# Reading a nanobody interface on a bacterial CENP-V/GFA protein

Target, a bacterial CENP-V/GFA domain-containing protein: MLKGSCACGQVRYEIKGQLSGPITYCHCWRCRKHSGSSFRTTAGLDAAALTFVAGEDLLRSWQSSPGVQRFFAGCCGSPIDKRDETDPDRLGFRLGTLDSDPSMKAGMHYHVGSKAPWVEITDGLPQEPDGIPFGQRD

Starting nanobody: EVQLQASGGGLVQPGGSLRLSCAASGISISRVVMSWYRQAPGKQREVVATITRSGSTGYQDSVEGRFTISRDMAKNTVYLQMNSLKPEDTAVYFCNAWVPTSTRRSYWGQGTQVTVSS

Here is the predicted structure of the unmutated complex.
């Protein structure tokens, strides 16, 4: 059982089971801008594993592309998950709001073609080189 | 149904070699990112080797130069050749297939135990 909360504490959730697959650092422009960070830490999760125990009514979303919604705490802005209508049983979970240790380390960098120019990757993790160049939007 | 069948673990002396295999069914290994992870008791699961869809490889610093990840597309199988094994390599090893879609689908094989002791 993993637990997490938004920055102000009003949105709280629990996760049953484990995160699916690698924890990734996503360098895409949507992840950078929506997190307010150089990249986003994310992992896959079964949608049914995530349960909100407080503040679910405070969630808001942004449609970042057709059929894709990025959910965040409407109270303080903390990103929670990303959902795609073409795969409703799964979600892209945002690790930054966890209060529990998932017992996994990051395994790779994704969309490195979109990496912010002020970031130097030095951790030796595998890099997927796809992604549109920094400064562009799709 | 996607299945990953890992095998090839065992007991080996320091300096020895093992080759792990991960046979995939229900998915083509050319369309996913394949990785080997390991987990020692009381430790976090960590990635040791990854092969991208384009065939580019990456390794954890502690295994680089000793371990080699490779693929056989005809057998739809990923391998981890482990040479110069050390006691700190003792762990359960898992293969992983990661589908780089918006929902980050991932599939895990059963673990195979690798024990390095004298």
């Amino acid at each position: 059982m993993l637990k997490g909360s938004c920055a102000c504490g009003q949105v709280r959730y629990e996760i049953k089971g484990q995160l699916s697959g690698p924890i990734t650092y996503c360098h895409c422009w949507r992840c950078r801008k929506h997190s307010g960070s150089s990249f986003r830490t994310t992992a896959g999760l079964d949608a049914a594993a995530l349960t909100f125990v407080a503040g679910e009514d405070l969630l808001r979303s942004w449609q970042s592309s057709p059929g894709v919604q990025r959910f965040f705490a409407g109270c303080c802005g903390s990103p929670i998950d990303k959902r795609d209508e073409t795969d409703p049983d799964r979600l892209g979970f945002r690790l930054g709001t966890l209060d529990s240790d998932p017992s996994m380390k990051a395994g790779m960098h994704y969309h490195v073609g979109s990496k912010a120019p002020w970031v130097e990757i030095t951790d030796g993790l595998p890099q997927e080189p796809d992604g549109i160049p920094f400064g562009q939007r799709d | 149904e996607v299945q990953l069948q890992a095998s090839g673990g065992g007991l080996v002396q320091p300096g020895g070699s093992l080759r792990l295999s991960c046979a995939a069914s229900g998915i083509s290994i050319s369309r996913v990112v394949m990785s080997w992870y390991r987990q020692a008791p009381g430790k976090q699961r960590e990635v040791v080797a990854t092969i991208t869809r384009s065939g580019s490889t990456g390794y954890q610093d502690s295994v680089e130069g000793r371990f080699t990840i490779s693929r056989d597309m005809a057998k739809n199988t990923v391998y981890l050749q482990m040479n110069s094994l050390k006691p700190e390599d003792t762990a359960v090893y898992f293969c992983n297939a990661w589908v780089p879609t918006s929902t980050r689908r991932s599939y895990w094989g059963q673990g195979t135990q690798v024990t390095v002791s004298s």

The target site spans strands bearing Thr24, Met108 and Tyr110, a charged patch from Lys82 to Arg90, and loops around Gly21 and Glu128. All structures and outcomes here are computed, and none has been measured experimentally.

Numbering is sequential along each chain, without an antibody scheme. Substituted residues belong to the binder and their contact partners to the target. Each step is compared with the reference, the best design so far.

## The Gly21 and Glu128 loops

Step 1. In CDR3, Ser106 only grazes Ser20, Gly21, Pro22 and Arg90. Does S106D leave binding unchanged?

Prediction: No, binding goes up. Asp106 hydrogen-bonds to the Gly21 backbone, probably anchoring this edge. Binder Ser56 also gains a bond to the Gln127 backbone, while binder Gln44 loses its packing on target Ser103. This becomes the reference.

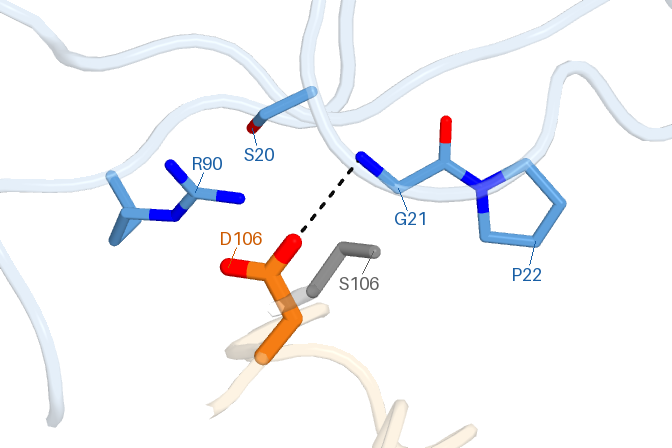
S106D beside target Gly21 and Arg90, with the old side chain gray, the new one orange and target residues blue. Each close-up shows one of several predicted models, with close polar atoms joined by dashes; the description keeps to bonds found in a majority of the models.

Step 2. Arg53 in CDR2 forms salt bridges with Glu128 and Asp130 and bonds to Tyr110. Trp98 in CDR3 rests on Pro22, Thr24 and Met108, and Asp106 holds Gly21. Is the binder worse after R53Y, W98L and D106Y?

Prediction: Yes, far worse, with no reliable placement on the target. Losing charge pairing, aromatic packing and the Gly21 bond together may be too much.

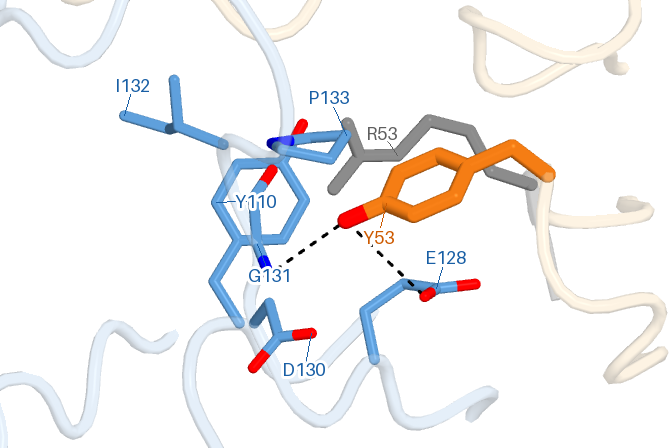
R53Y near target Tyr110, Glu128 and Asp130.

Step 3. In CDR2, Thr52 contacts Pro126 and Glu128, and Thr57 skims Pro126. Thr103 in CDR3 lies against Asp87. Should we expect T52R, T57L and T103Y to improve the binder?

Prediction: No, expect a steep decline, with no dependable pose. All three side chains grow, so crowding is plausible.

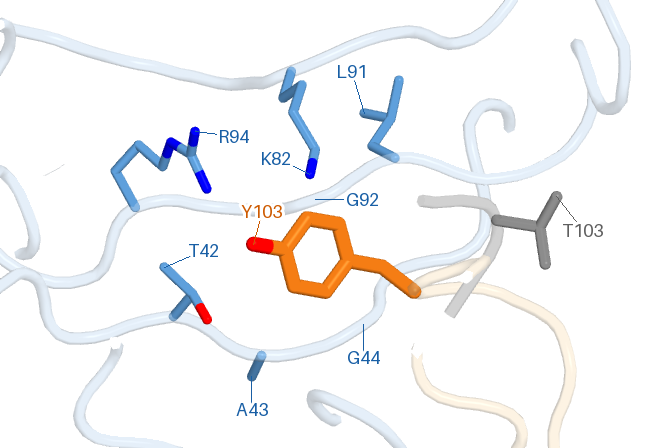
T103Y overlaid on the reference pose near target Thr42, Lys82 and Leu91.

Step 4. In CDR3, Pro100 packs against Tyr110 and bonds to it through its backbone. Arg104 makes a backbone bond to Arg90 but sits near the like-charged Lys82, and Asp106 holds Gly21. Is the P100F, R104G, D106S variant better, worse or the same?

Prediction: About the same, so the reference stays. Phe100 reaches Tyr110, His111 and Glu128, Gly104 keeps the backbone bond, and Ser106 lets go of Gly21. Relief of charge repulsion and new packing may offset the lost bonds.

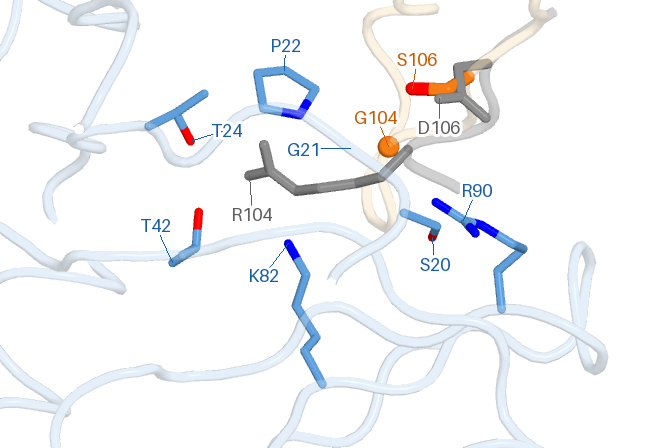
R104G and D106S with target Gly21, Lys82 and Arg90.

Step 5. Arg53 engages Tyr110, Glu128 and Asp130. Does R53K leave binding unchanged?

Prediction: Yes, essentially unchanged, and the reference stays. Lysine keeps its backbone bond and packing with Glu128 and the Asp130 salt bridge. The Tyr110 bond and Glu128 salt bridge appear dispensable.

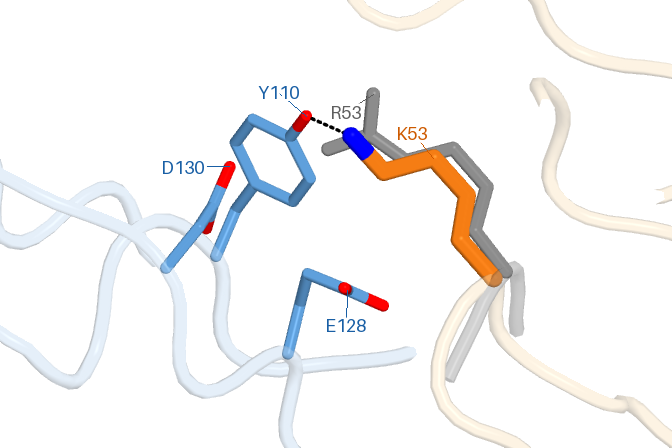
R53K among target Tyr110, Glu128 and Asp130.

## CDR3 across the strands and the charged patch

Step 6. Trp98 covers Pro22, Thr24 and Met108, Pro100 meets Tyr110, and Arg104 lies near Lys82. Is the binder worse after W98F, P100L and R104F?

Prediction: No, it binds better and becomes the reference. Phe98 settles on Gly21, Pro22 and Thr24, and Leu100 on Met108, Tyr110 and Glu128. Phe104 covers Thr42, Ala43, Gly92 and Tyr110 while retaining the Arg90 bond. Binder Ser54 adds a bond to Glu128. Nonpolar packing in place of repulsion is a likely benefit, though no single substitution can be credited.

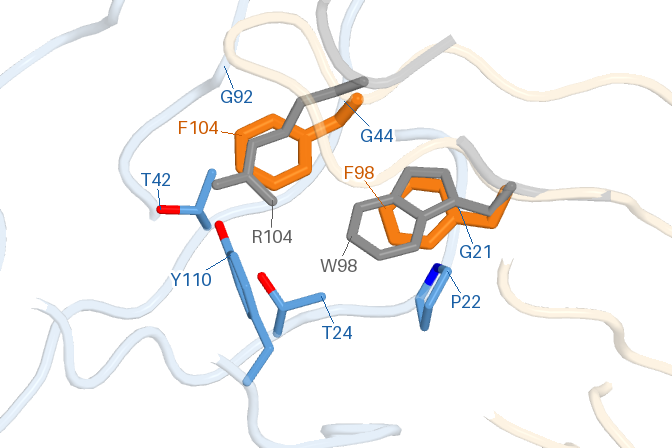
R104F and W98F against target Pro22, Thr24, Thr42 and Tyr110.

Step 7. Thr52 touches Pro126 and Glu128, Phe98 lies on Gly21, Pro22 and Thr24, and Asp106 bonds to Gly21. Should we expect T52V, F98W and D106S to help?

Prediction: No, expect a decline. Val52 keeps the same partners, Trp98 moves off Gly21 toward Met108 and Tyr110, and Ser106 bonds to the Ser20 backbone instead. Binder Arg53 loses its Asp130 salt bridge and Ser54 its Glu128 bonds, suggesting a loosened CDR2.

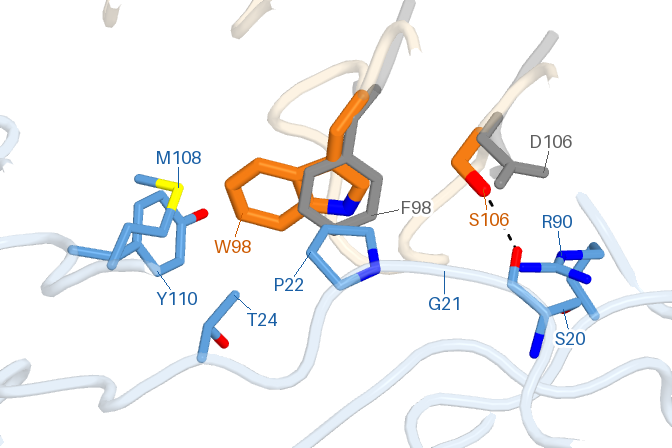
F98W and D106S near target Ser20, Gly21, Pro22 and Met108.

Step 8. Arg105 in CDR3 forms a salt bridge with Asp87 and leans on Arg90, despite their shared charge. Is R105Q better, worse or the same?

Prediction: Worse. Glutamine still contacts Arg90 but cannot form the salt bridge. That attraction apparently outweighs the nearby repulsion.

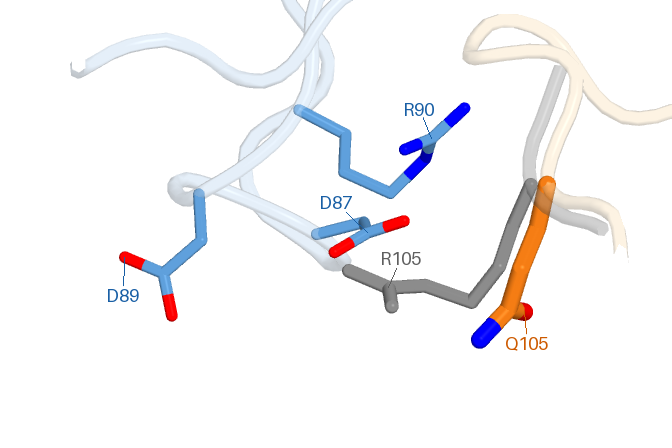
R105Q beside target Asp87, Asp89 and Arg90.

Step 9. Val33 in CDR1 touches Met108, and Phe98 covers Gly21, Pro22 and Thr24. Thr103 nestles among Asp84, Asp87 and Arg90, hydrogen-bonding to Asp87. Do V33H, F98Y and T103D leave binding unchanged?

Prediction: No, binding falls sharply and the pose is uncertain. Asp103 could be repelled by the target's aspartates, while the other substitutions add polar groups to largely nonpolar contacts.

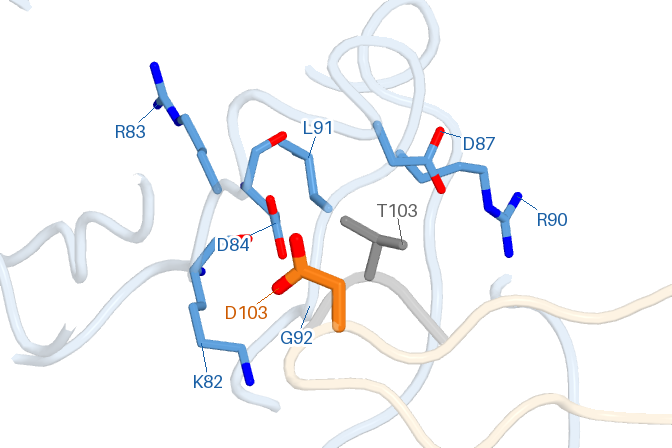
T103D near target Asp84, Asp87 and Arg90.

## CDR1 and CDR2 along the Pro126 stretch

Step 10. Arg53 pairs with Glu128 and Asp130, Ser54 bonds to Glu128 and touches Pro129, and Phe98 rests on the Pro22 patch. Is the binder worse after R53Y, S54Y and F98D?

Prediction: Yes, much worse, and no trustworthy pose emerges. Tyrosines may fit poorly against the acidic loop, and aspartate puts a charge where a ring packed.

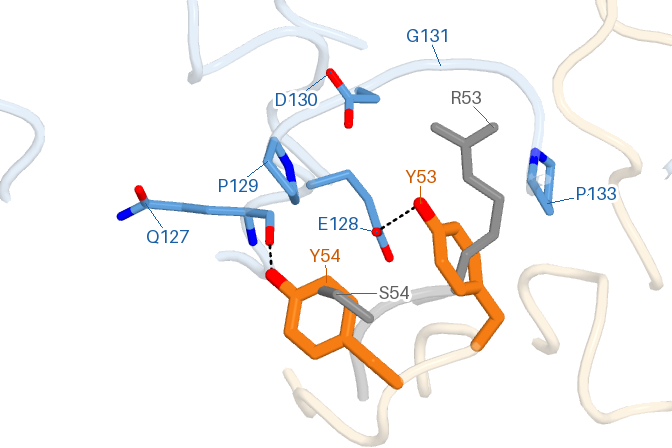
R53Y and S54Y along target Glu128, Pro129 and Asp130.

Step 11. Val33 meets Met108, Thr52 meets Pro126 and Glu128, and Ser54 bonds to Glu128. Should we expect V33N, T52Q and S54R to improve the binder?

Prediction: No, expect a large drop, with no settled pose. Arginine might seem suited to an acidic loop, but longer side chains at 52 and 54 may prevent a close approach.

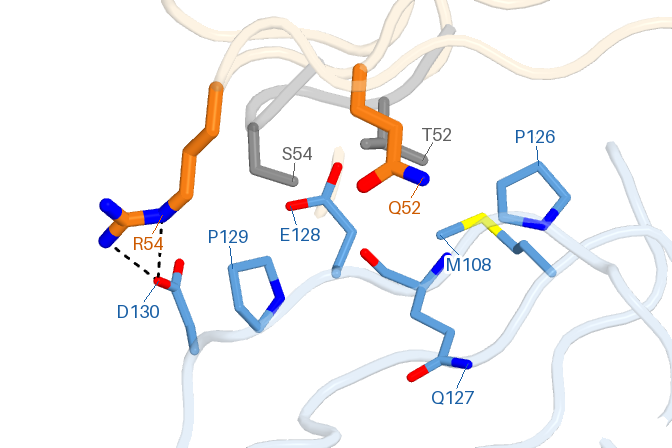
T52Q and S54R near target Met108, Pro126 and Glu128.

Step 12. Val33 contacts Met108. In CDR2, Ser56 touches Pro126 and bonds to the Gln127 backbone, while Gly58 brushes Pro126. Is the V33L, S56N, G58P variant better, worse or the same?

Prediction: Worse. Leu33 stays on Met108 and Pro58 packs against Pro126, but Asn56 hardly reaches Gln127. Binder Thr52 and Ser54 lose their Glu128 contacts, so CDR2 probably shifts.

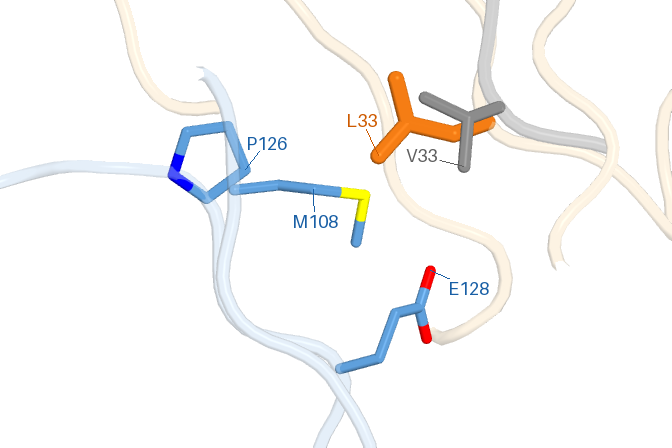
V33L with target Met108, Pro126 and Glu128.

## CDR3 around Tyr110 and Asp84

Step 13. Phe98 covers the Pro22 patch, Leu100 contacts Met108, Tyr110 and Glu128, and Asp106 holds Gly21. Do F98W, L100F and D106S leave binding unchanged?

Prediction: No, binding goes down. Trp98 reaches Met108 and Tyr110, while Phe100 leaves Met108 and extends to His111 and Asp130. The Gly21 bond disappears, as do binder Ser54's bonds to Glu128. Wider ring contact seemingly fails to compensate.

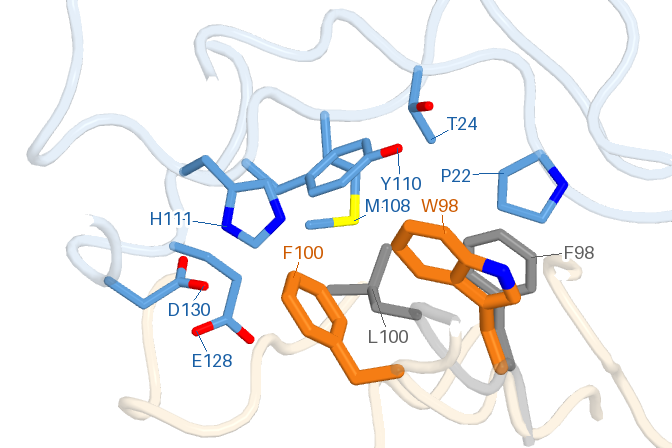
F98W and L100F near target Met108, Tyr110 and His111.

Step 14. Leu100 packs on Met108, Tyr110 and Glu128. Ser102 touches Val68 and Lys82 and bonds to Asp84, and Asp106 bonds to Gly21. Is the binder worse after L100A, S102I and D106N?

Prediction: Yes, it binds worse. Ala100 scarcely reaches Tyr110, and Ile102 keeps its neighbors but cannot bond to Asp84. Asn106 preserves the Gly21 bond, making the other two likelier causes.

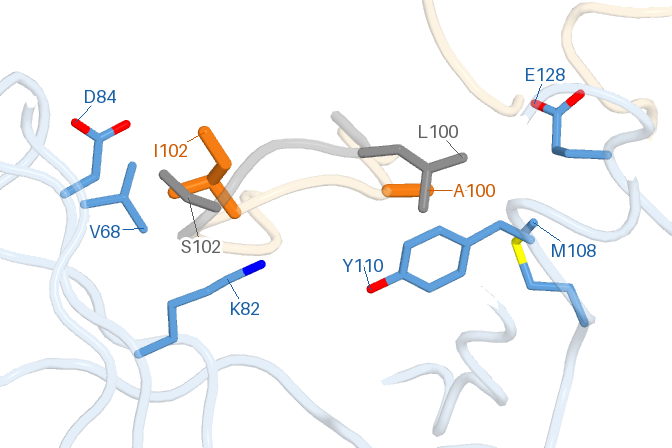
S102I and L100A with target Val68, Asp84 and Tyr110.

## Around Met108 and Glu128

Step 15. Arg53 still pairs with Glu128 and Asp130, now alongside the CDR3 from step 6. Should we expect R53K to improve this reference?

Prediction: No, expect no meaningful change, and the reference stays. Both salt bridges go, but the backbone bond and packing with Glu128 remain, suggesting that these matter more.

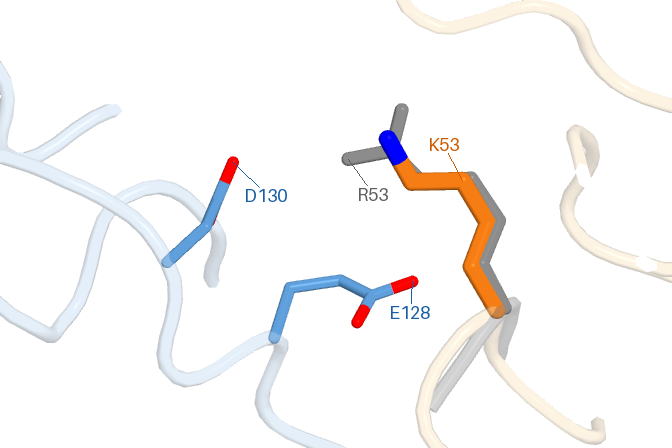
R53K beside target Glu128 and Asp130.

Step 16. Thr52 touches Pro126 and Glu128, Arg53 pairs with Glu128 and Asp130, and Thr101 in CDR3 has no lasting target contact. Is the T52V, R53K, T101S variant better, worse or the same?

Prediction: Better, and it becomes the reference. Val52 adds packing on Met108, Lys53 behaves as in step 15, and Ser101 remains free, though binder Ser54 loses its side-chain bond to Glu128. Valine's nonpolar contact may help, but it is not tested alone, and T52V also appears in step 7's predicted decline.

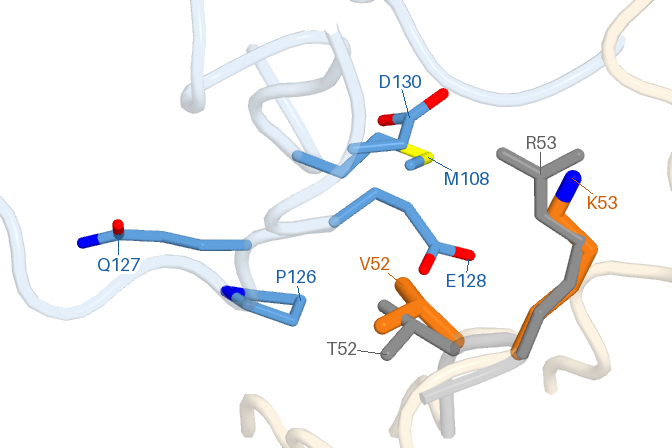
T52V and R53K near target Met108, Pro126 and Glu128.

Step 17. Val33 rests on Met108. Does V33L leave binding unchanged?

Prediction: No, binding goes down. Leucine still touches Met108, while binder Thr103 loses its packing on Asp84. The extra bulk may nudge the binder, but the contacts offer no clear explanation.

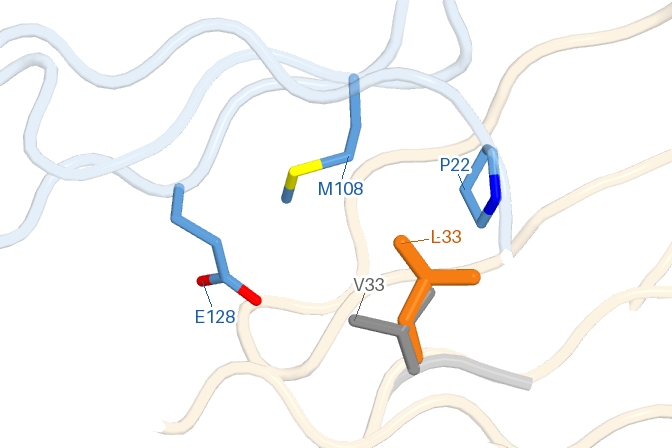
V33L near target Pro22, Met108 and Glu128.

## What this target wants

The best design comes from step 16 and carries T52V, R53K, W98F, P100L, T101S, R104F and S106D. It has a confidently modelled interface and is predicted to bind far better than the start.

Final nanobody: EVQLQASGGGLVQPGGSLRLSCAASGISISRVVMSWYRQAPGKQREVVATIVKSGSTGYQDSVEGRFTISRDMAKNTVYLQMNSLKPEDTAVYFCNAFVLSSTFRDYWGQGTQVTVSS

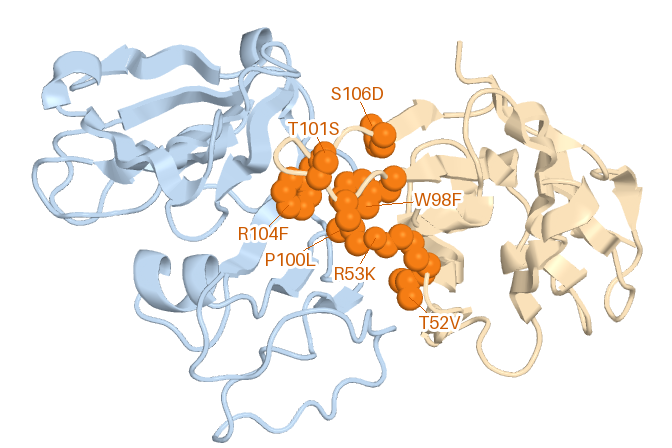
The final complex, with the target pale blue, the binder pale orange and side chains that differ from the start as orange spheres.

The predictions favor a nonpolar center: binder Phe98 on the Pro22 patch, Leu100 on Met108 and Tyr110, Phe104 across the strands, and compact valines at 33 and 52 against Met108. Apart from Val33, these preferences rest on combined substitutions.

Around that center, they favor precise polar contacts: Asp106 to the Gly21 backbone, Arg105 to Asp87, and the hydroxyls of Ser102 and Thr103 to Asp84 and Asp87. In CDR2, small serines at 54 and 56 follow the Gln127 loop, and position 53 accepts lysine or arginine.

The clearest things to avoid are enlarging Val33 to leucine and replacing Arg105 with neutral glutamine. Less directly, the predictions disfavor bulky residues at 52, 54 and 103, tyrosine at 53, and acidic residues at 98 or 103.